A tryptophan sits in a loop on Jg15713, a protein from Ditrysia, with a leucine close by and arginine-bearing helices on either side. Its broad ring offers a binder both a hydrophobic surface and a hydrogen-bond donor. This site was the target for a 122-residue nanobody. All structures and binding effects described here came from a prediction model, and none from a lab experiment.

Target sequence, possibly one domain of the protein: MESDAVETKQVADLAAISVQSRLLPFWRQVPRAWFVQFEAVVDPLKTSDDQKFRYVLQKLEPSDLQHVTDLLYDTPATDKYATIKRRPIKGGV

Starting nanobody: QVQLVESGGGVVQAGGSLRLSCAASGSLSSIYIMAWYRQAPGNVRRLVAAILSRDGSTNYEDSVRGRFTISRDNAENTVSLQMNSLKPEDTAIYYCNVLELDDDDDPGPTSWGQGTQVTVSS

Computed backbone of the complex, before any changes:
Amino acid sequence: MESDAVETKQVADLAAISVQSRLLPFWRQVPRAWFVQFEAVVDPLKTSDDQKFRYVLQKLEPSDLQHVTDLLYDTPATDKYATIKRRPIKGGV
Amino acid sequence: QVQLVESGGGVVQAGGSLRLSCAASGSLSSIYIMAWYRQAPGNVRRLVAAILSRDGSTNYEDSVRGRFTISRDNAENTVSLQMNSLKPEDTAIYYCNVLELDDDDDPGPTSWGQGTQVTVSS
Repeated sequence: MESDAVETKQVADLAAISVQSRLLPFWRQVPRAWFVQFEAVVDPLKTSDDQKFRYVLQKLEPSDLQHVTDLLYDTPATDKYATIKRRPIKGGV
Repeated sequence: QVQLVESGGGVVQAGGSLRLSCAASGSLSSIYIMAWYRQAPGNVRRLVAAILSRDGSTNYEDSVRGRFTISRDNAENTVSLQMNSLKPEDTAIYYCNVLELDDDDDPGPTSWGQGTQVTVSS
């Protein structure tokens, strides 16, 4: 039981590390290209809305993160990924 | 379709340096991203570094930041990866990749090179 639970967590941690290592930090000069590349990594894995949102947040630089701080404090109940994807992270557009 | 040819791979001692090159030929859009990926045995292909043709801006995965430098020769559509302070963990097949963009920065076709082996012995 404990061995199986630990093994399952280790497999999940390795999967998350593998996804993150295939992604660059968010690239504000080419956001649409970045999201296409992001979706090419995460969509074949059937990644949940919540997990996609978390992956995007983990790839934002501090300067880009400031444009989505409201989402950090008041996160939507649904459609989290679509919400962060459509944000004009490049300086308030 | 663009053809990509990688070169510069080889065997090097830990702490050493290598410089990879990727030459693009064929019809290439005016705006594109060239990138290096790597794949160690039994692992997935991972993004290492990328450079945007329009302004030369670069992006690096965290494990190589400060050790690897991607650069572009605008006149030759050639991208290089200077790899310093190499570690055994850097051992992999390195692939060049290009993603073409249109005038609205919408992604278009992507092309892959055949790969070049880098082996870092301890």

Residues are numbered sequentially along each chain, without an antibody numbering scheme. At the start, the nanobody's I33 in CDR1 and A50, L52, S57 and N59 in CDR2 surrounded that tryptophan, target W27. Framework residues met target S21, R22 and L24, while CDR3 reached target R32 and V36. Each variant made substitutions in the best nanobody so far, the template, and was compared with it.

## Variant 1: positions 59 and 107

N59→V + P107→D reduced predicted binding. N59 had lain against target L24 and W27 and hydrogen-bonded to the backbone of target P25, a bond that a valine side chain cannot make. In CDR3, aspartate put a charge where proline had met hydrophobic target V36. Either could have hurt, but the model could not place this variant reliably.

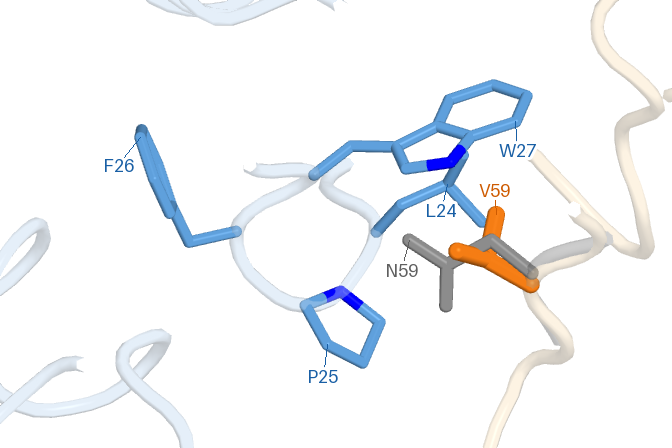
N59→V overlaid on the earlier pose near target L24, P25 and W27, with the old side chain gray, the new one orange and target residues blue. In every panel, a dashed line is a polar contact in that particular model; the discussion ignores those that don't recur across predictions.

## Variant 2: positions 50 and 101

A50→P + L101→F ranked worse. A50 had rested against target W27, while L101 in CDR3 only grazed target V30 and A33. Both replacements offered more hydrophobic surface, but without a trustworthy pose, the contacts could not explain the drop.

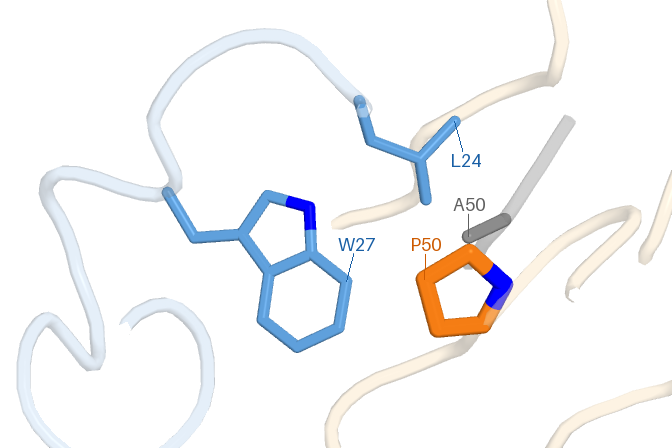
A50→P beside target L24 and W27.

## Variant 3: positions 101, 104 and 107

L101→M + D104→N + P107→M was predicted to be harmful, and its pose was uncertain. D104 had bonded to target R32 through its backbone, which asparagine could also do, although without a charge to attract the arginine. Replacing P107 beside target V36 may also have loosened CDR3.

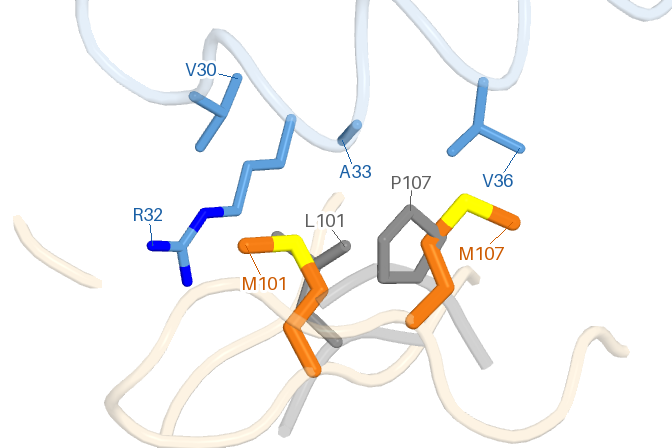
P107→M and L101→M near target V30, R32, A33 and V36.

## Variant 4: positions 54, 99 and 101

R54→E + L99→F + L101→F improved predicted binding and became the template. R54 in CDR2 had bonded to the backbone of target Q29, whereas E54 formed a salt bridge with target R32. The CDR3 leucines had hardly reached the target, but both phenylalanines lay against its V36, and F99 also met its A40. Complementary charge and better coverage of the helix plausibly both helped.

The pose shifted too. The nanobody's I33 left target W27 and V30 for Q37, its Y37 replaced V44 against target R22, and its L47 gained a backbone hydrogen bond with target S21.

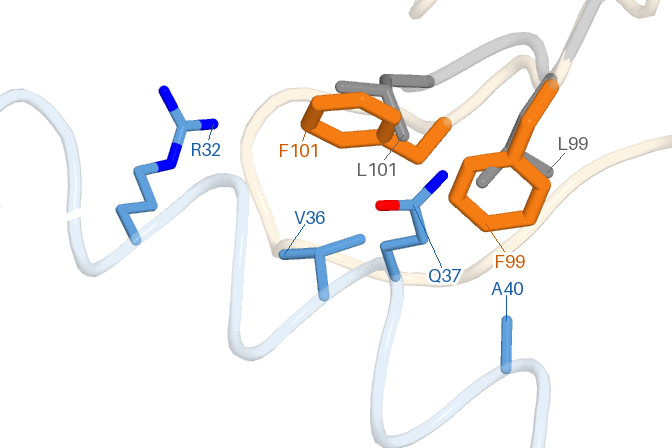
L99→F and L101→F near target R32, V36 and A40, with the old binder overlaid on the new pose.

## Variant 5: positions 50 and 106

A50→P + D106→N was less likely to bind, by the model. A50 still adjoined target W27, while D106 in CDR3 had no consistent partner in this template. No dependable pose emerged, so the cause remained unclear, though proline at 50 had now appeared in two setbacks.

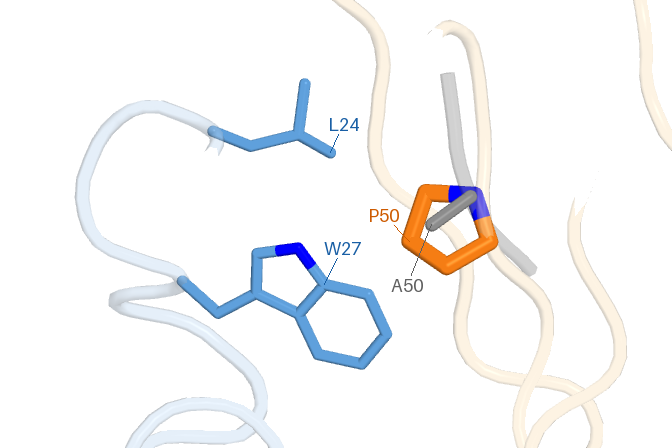
A50→P next to target L24 and W27.

## Variant 6: positions 50 and 99

A50→L + F99→L ranked far worse and could not be docked with confidence. Leucine may have crowded target W27 where alanine had fitted. The second substitution also removed the ring that had covered target V36 and A40, so neither could be blamed alone.

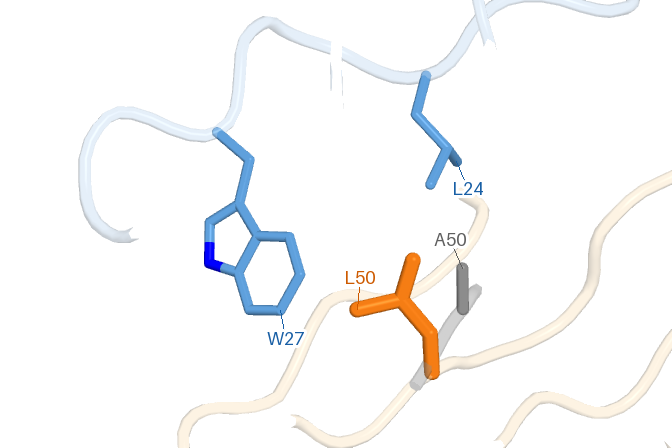
A50→L beside target L24 and W27.

## Variant 7: positions 50 and 59

A50→F + N59→I was predicted to diminish binding sharply. Both CDR2 residues had touched target W27. Phenylalanine demanded much more room, and isoleucine lacked the amide suited to bonding with the backbone of target P25. With no reliable pose, these remained only likely explanations.

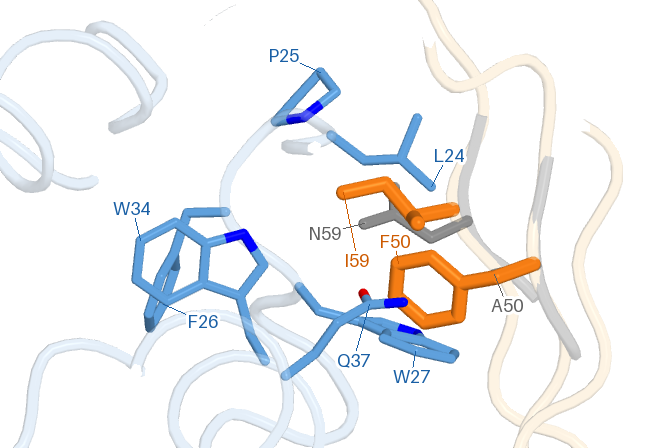
N59→I and A50→F overlaid on the earlier pose near target L24, P25 and W27.

## Variant 8: positions 54 and 59

E54→M + N59→R greatly reduced predicted binding and left the pose unresolved. Methionine could not keep the salt bridge to target R32. Arginine can donate hydrogen bonds, but was probably too long for the place N59 had occupied beside target L24 and W27.

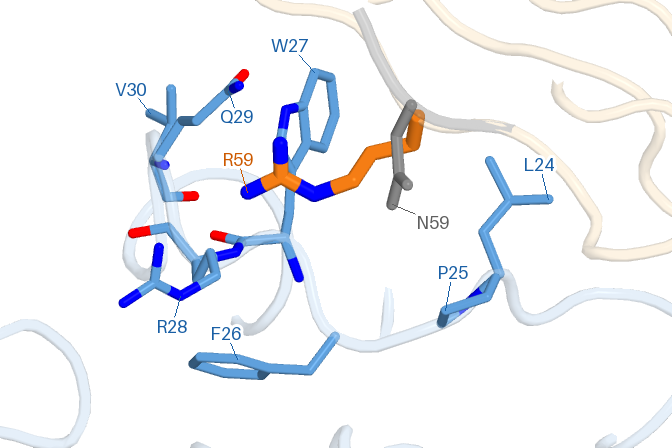
N59→R overlaid on the earlier pose along the target loop from L24 to V30.

## Variant 9: positions 54 and 59

E54→N + N59→D also ranked far worse, with no convincing placement. Position 54 again lost the charge that had paired with target R32. Aspartate kept the size of N59 but could not donate a hydrogen bond to the backbone carbonyl of target P25, hinting that shape alone was insufficient.

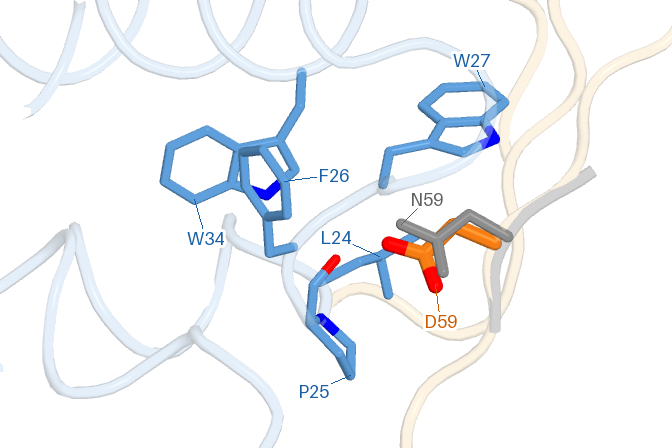
N59→D overlaid on the earlier pose near target L24, P25 and W27.

## Variant 10: positions 58 and 99

T58→V + F99→W made binding much less likely, by the model, and gave no settled pose. T58 in CDR2 had bonded to target W27 through its backbone, which valine retains. Tryptophan may have been too bulky against target V36 and A40, although an indirect effect of valine could not be excluded.

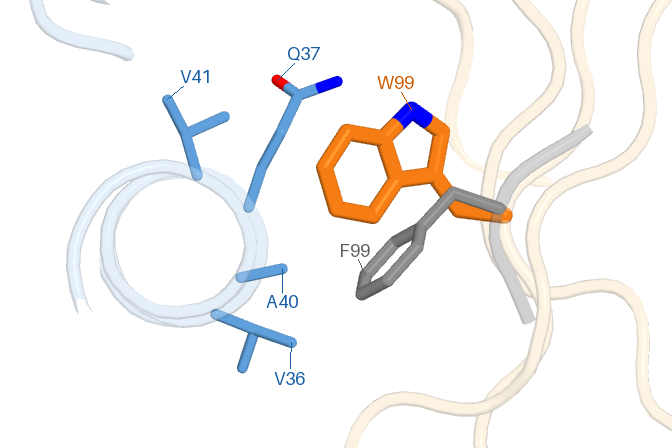
F99→W overlaid on the earlier pose near target V36, Q37 and A40.

## Variant 11: positions 31 and 52

I31→D + L52→A was predicted to boost binding and became the template. I31 in CDR1 had only brushed target R32, whereas aspartate formed a salt bridge with it. The smaller A52 gave up target A33 but stayed against W27 and V30, perhaps letting the binder settle differently.

The nanobody's I33 returned from target Q37 to W27, and its V44 took target R22 back from Y37. Its L47 exchanged the bond with target S21 for contact with Q37.

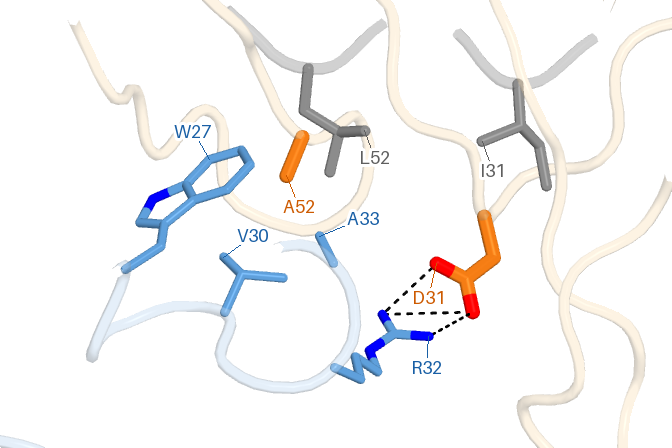
L52→A and I31→D near target W27, V30, R32 and A33.

## Variant 12: positions 33, 52 and 99

I33→Y + A52→Q + F99→I ranked far worse. Tyrosine kept target A33 but traded W27 for Q37, while Q52 still touched target W27 and V30. I99 held target V36 and lost A33, and the bridge from E54 to target R32 disappeared. Larger, more polar side chains seemed a poor match for the tryptophan's surroundings.

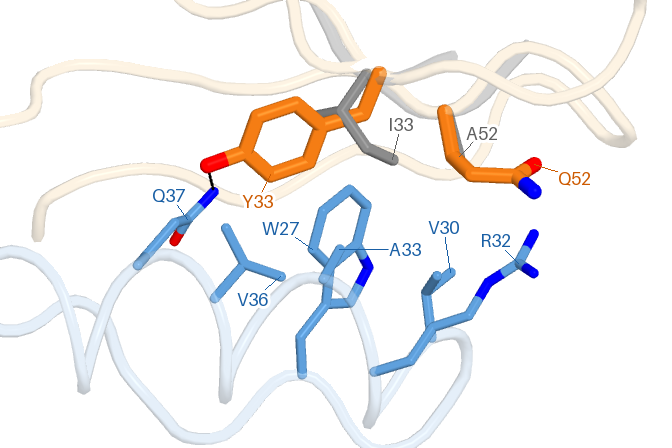
I33→Y and A52→Q near target W27, V30, A33 and Q37.

## Variant 13: positions 99, 101 and 105

F99→L + F101→S + D105→W was predicted to be very harmful, and the model found no firm pose. In the template, both CDR3 rings covered target A33 and V36, while F101 lay along target R32 and D105 formed a salt bridge with it. Losing the rings and the charge together probably left CDR3 with little grip.

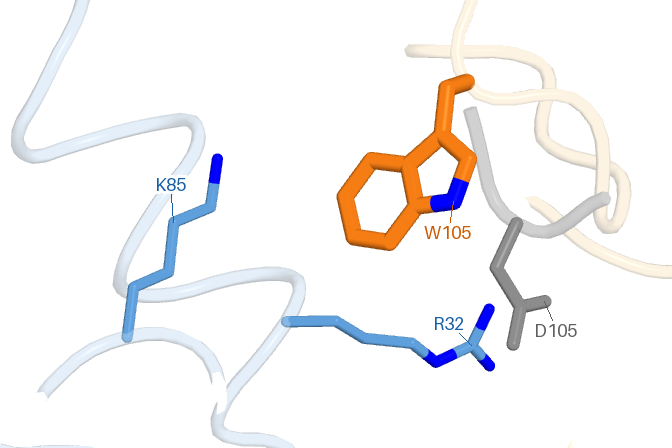
D105→W overlaid on the earlier pose near target R32 and K85.

## Variant 14: positions 55 and 99

D55→G + F99→L left predicted binding essentially unchanged, and the template stayed. D55 in CDR2 had only skimmed target Q29 and V30, and glycine made no lasting contact. L99 kept target V36 but lost A33, and E54 lost its bridge to target R32. Unless glycine compensated, neither the ring at 99 nor that bridge was essential here.

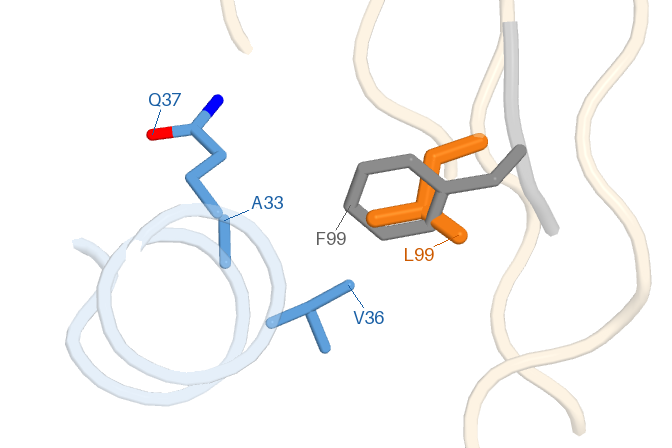
F99→L beside target A33, V36 and Q37.

## Variant 15: positions 31 and 55

D31→L + D55→N reduced predicted binding. Leucine replaced the salt bridge to target R32 with a glancing contact, while N55 stayed as marginal as D55. F99 and F101 also lost target A33, and P107 lost target V36. Since position 55 had tolerated glycine, the missing charge at 31 was the likelier cause.

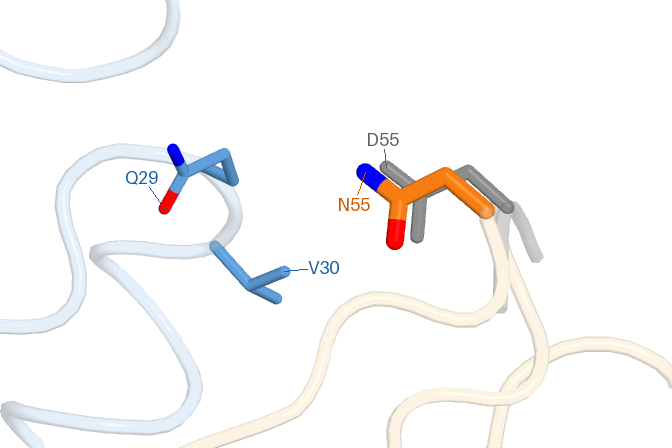
D55→N near target Q29 and V30.

## Variant 16: positions 101 and 105

F101→I + D105→G ranked far worse. Isoleucine kept target V36 but no longer reached R32 or A33, and glycine surrendered the salt bridge to target R32. F99 slid from target A33 toward A40, while framework V44 and L47 lost target R22 and Q37, respectively. Weakening the hold on R32 apparently unsettled distant contacts too.

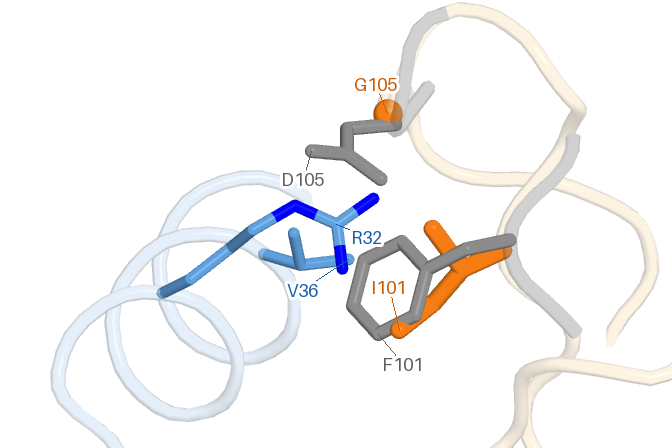
F101→I and D105→G near target R32 and V36, with the old binder overlaid on the new pose.

## Variant 17: positions 51 and 58

I51→V + T58→D was predicted to diminish binding. Position 51 in CDR2 remained at the fringe of target W27, but D58 lost the backbone hydrogen bond to it, and F99 lost target A33. The substitutions may have shifted the CDR2 backbone, showing how a side-chain change could cost a main-chain bond.

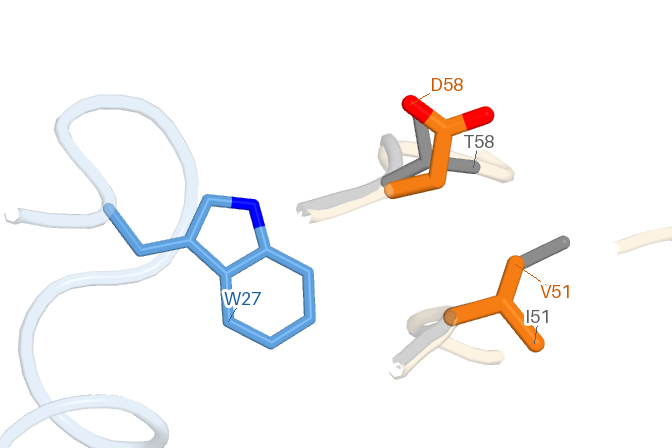
T58→D and I51→V beside target W27.

## Variant 18: positions 50 and 56

A50→P + G56→D improved predicted binding and became the template. Alanine had touched only target W27, whereas proline also reached L24 and Q37. Position 56 in CDR2 had no steady partner before or after, and S57 lost its hydrogen bond to target W27.

Proline's compact ring seemed to fill the space well, yet the same substitution had featured in two variants that ranked worse. The smaller residue now at 52 may have made room, or the accompanying substitutions may have decided each outcome.

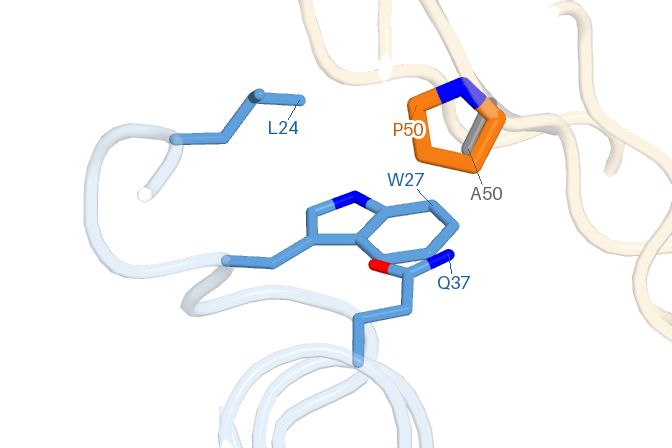
A50→P among target L24, W27 and Q37.

## Variant 19: positions 57 and 107

S57→R + P107→R ranked about the same and was not carried forward. R57 touched target Q29 and V30 in place of W27, while R107 kept the contact with target V36. The nanobody's D106 gained a salt bridge with target K85 but also approached negatively charged target E39, so gains and losses may have cancelled.

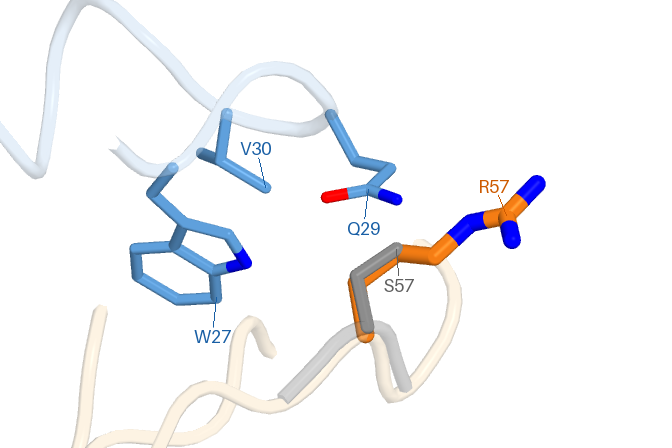
S57→R near target W27, Q29 and V30.

## What the predictions favor

The best design was variant 18, carrying I31→D + A50→P + L52→A + R54→E + G56→D + L99→F + L101→F. It ranked far better than the starting nanobody, and its predicted interface was moderately confident.

Final nanobody: QVQLVESGGGVVQAGGSLRLSCAASGSLSSDYIMAWYRQAPGNVRRLVAPIASEDDSTNYEDSVRGRFTISRDNAENTVSLQMNSLKPEDTAIYYCNVFEFDDDDDPGPTSWGQGTQVTVSS

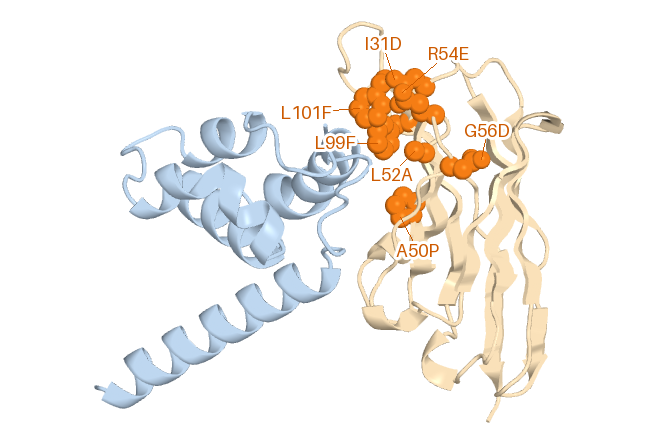
The final complex, with the target pale blue, the binder pale orange and side chains that differ from the start as orange spheres.

The predictions favored negative charge around target R32, supplied by the binder's D31, E54 and D105, although the bridge from E54 was dispensable in one variant. The neighboring target A33 and V36 suited hydrophobic CDR3 residues, particularly F101 and F99, with leucine tolerated at 99 in one setting.

Around target W27 and L24, the model preferred compact nonpolar side chains: I33, A52 and, in the final context, P50. T58 added a backbone hydrogen bond to target W27, and N59 bonded to the backbone of target P25. Framework V44, R46 and L47 covered the target's S21 to L24 stretch.

Substitutions always came in groups, so these preferences remain inferences. The predictions argued against bulky residues at binder positions 33, 50 and 52, tryptophan at 99, replacing N59 or T58, and stripping F101 or the acidic side chains from around target R32.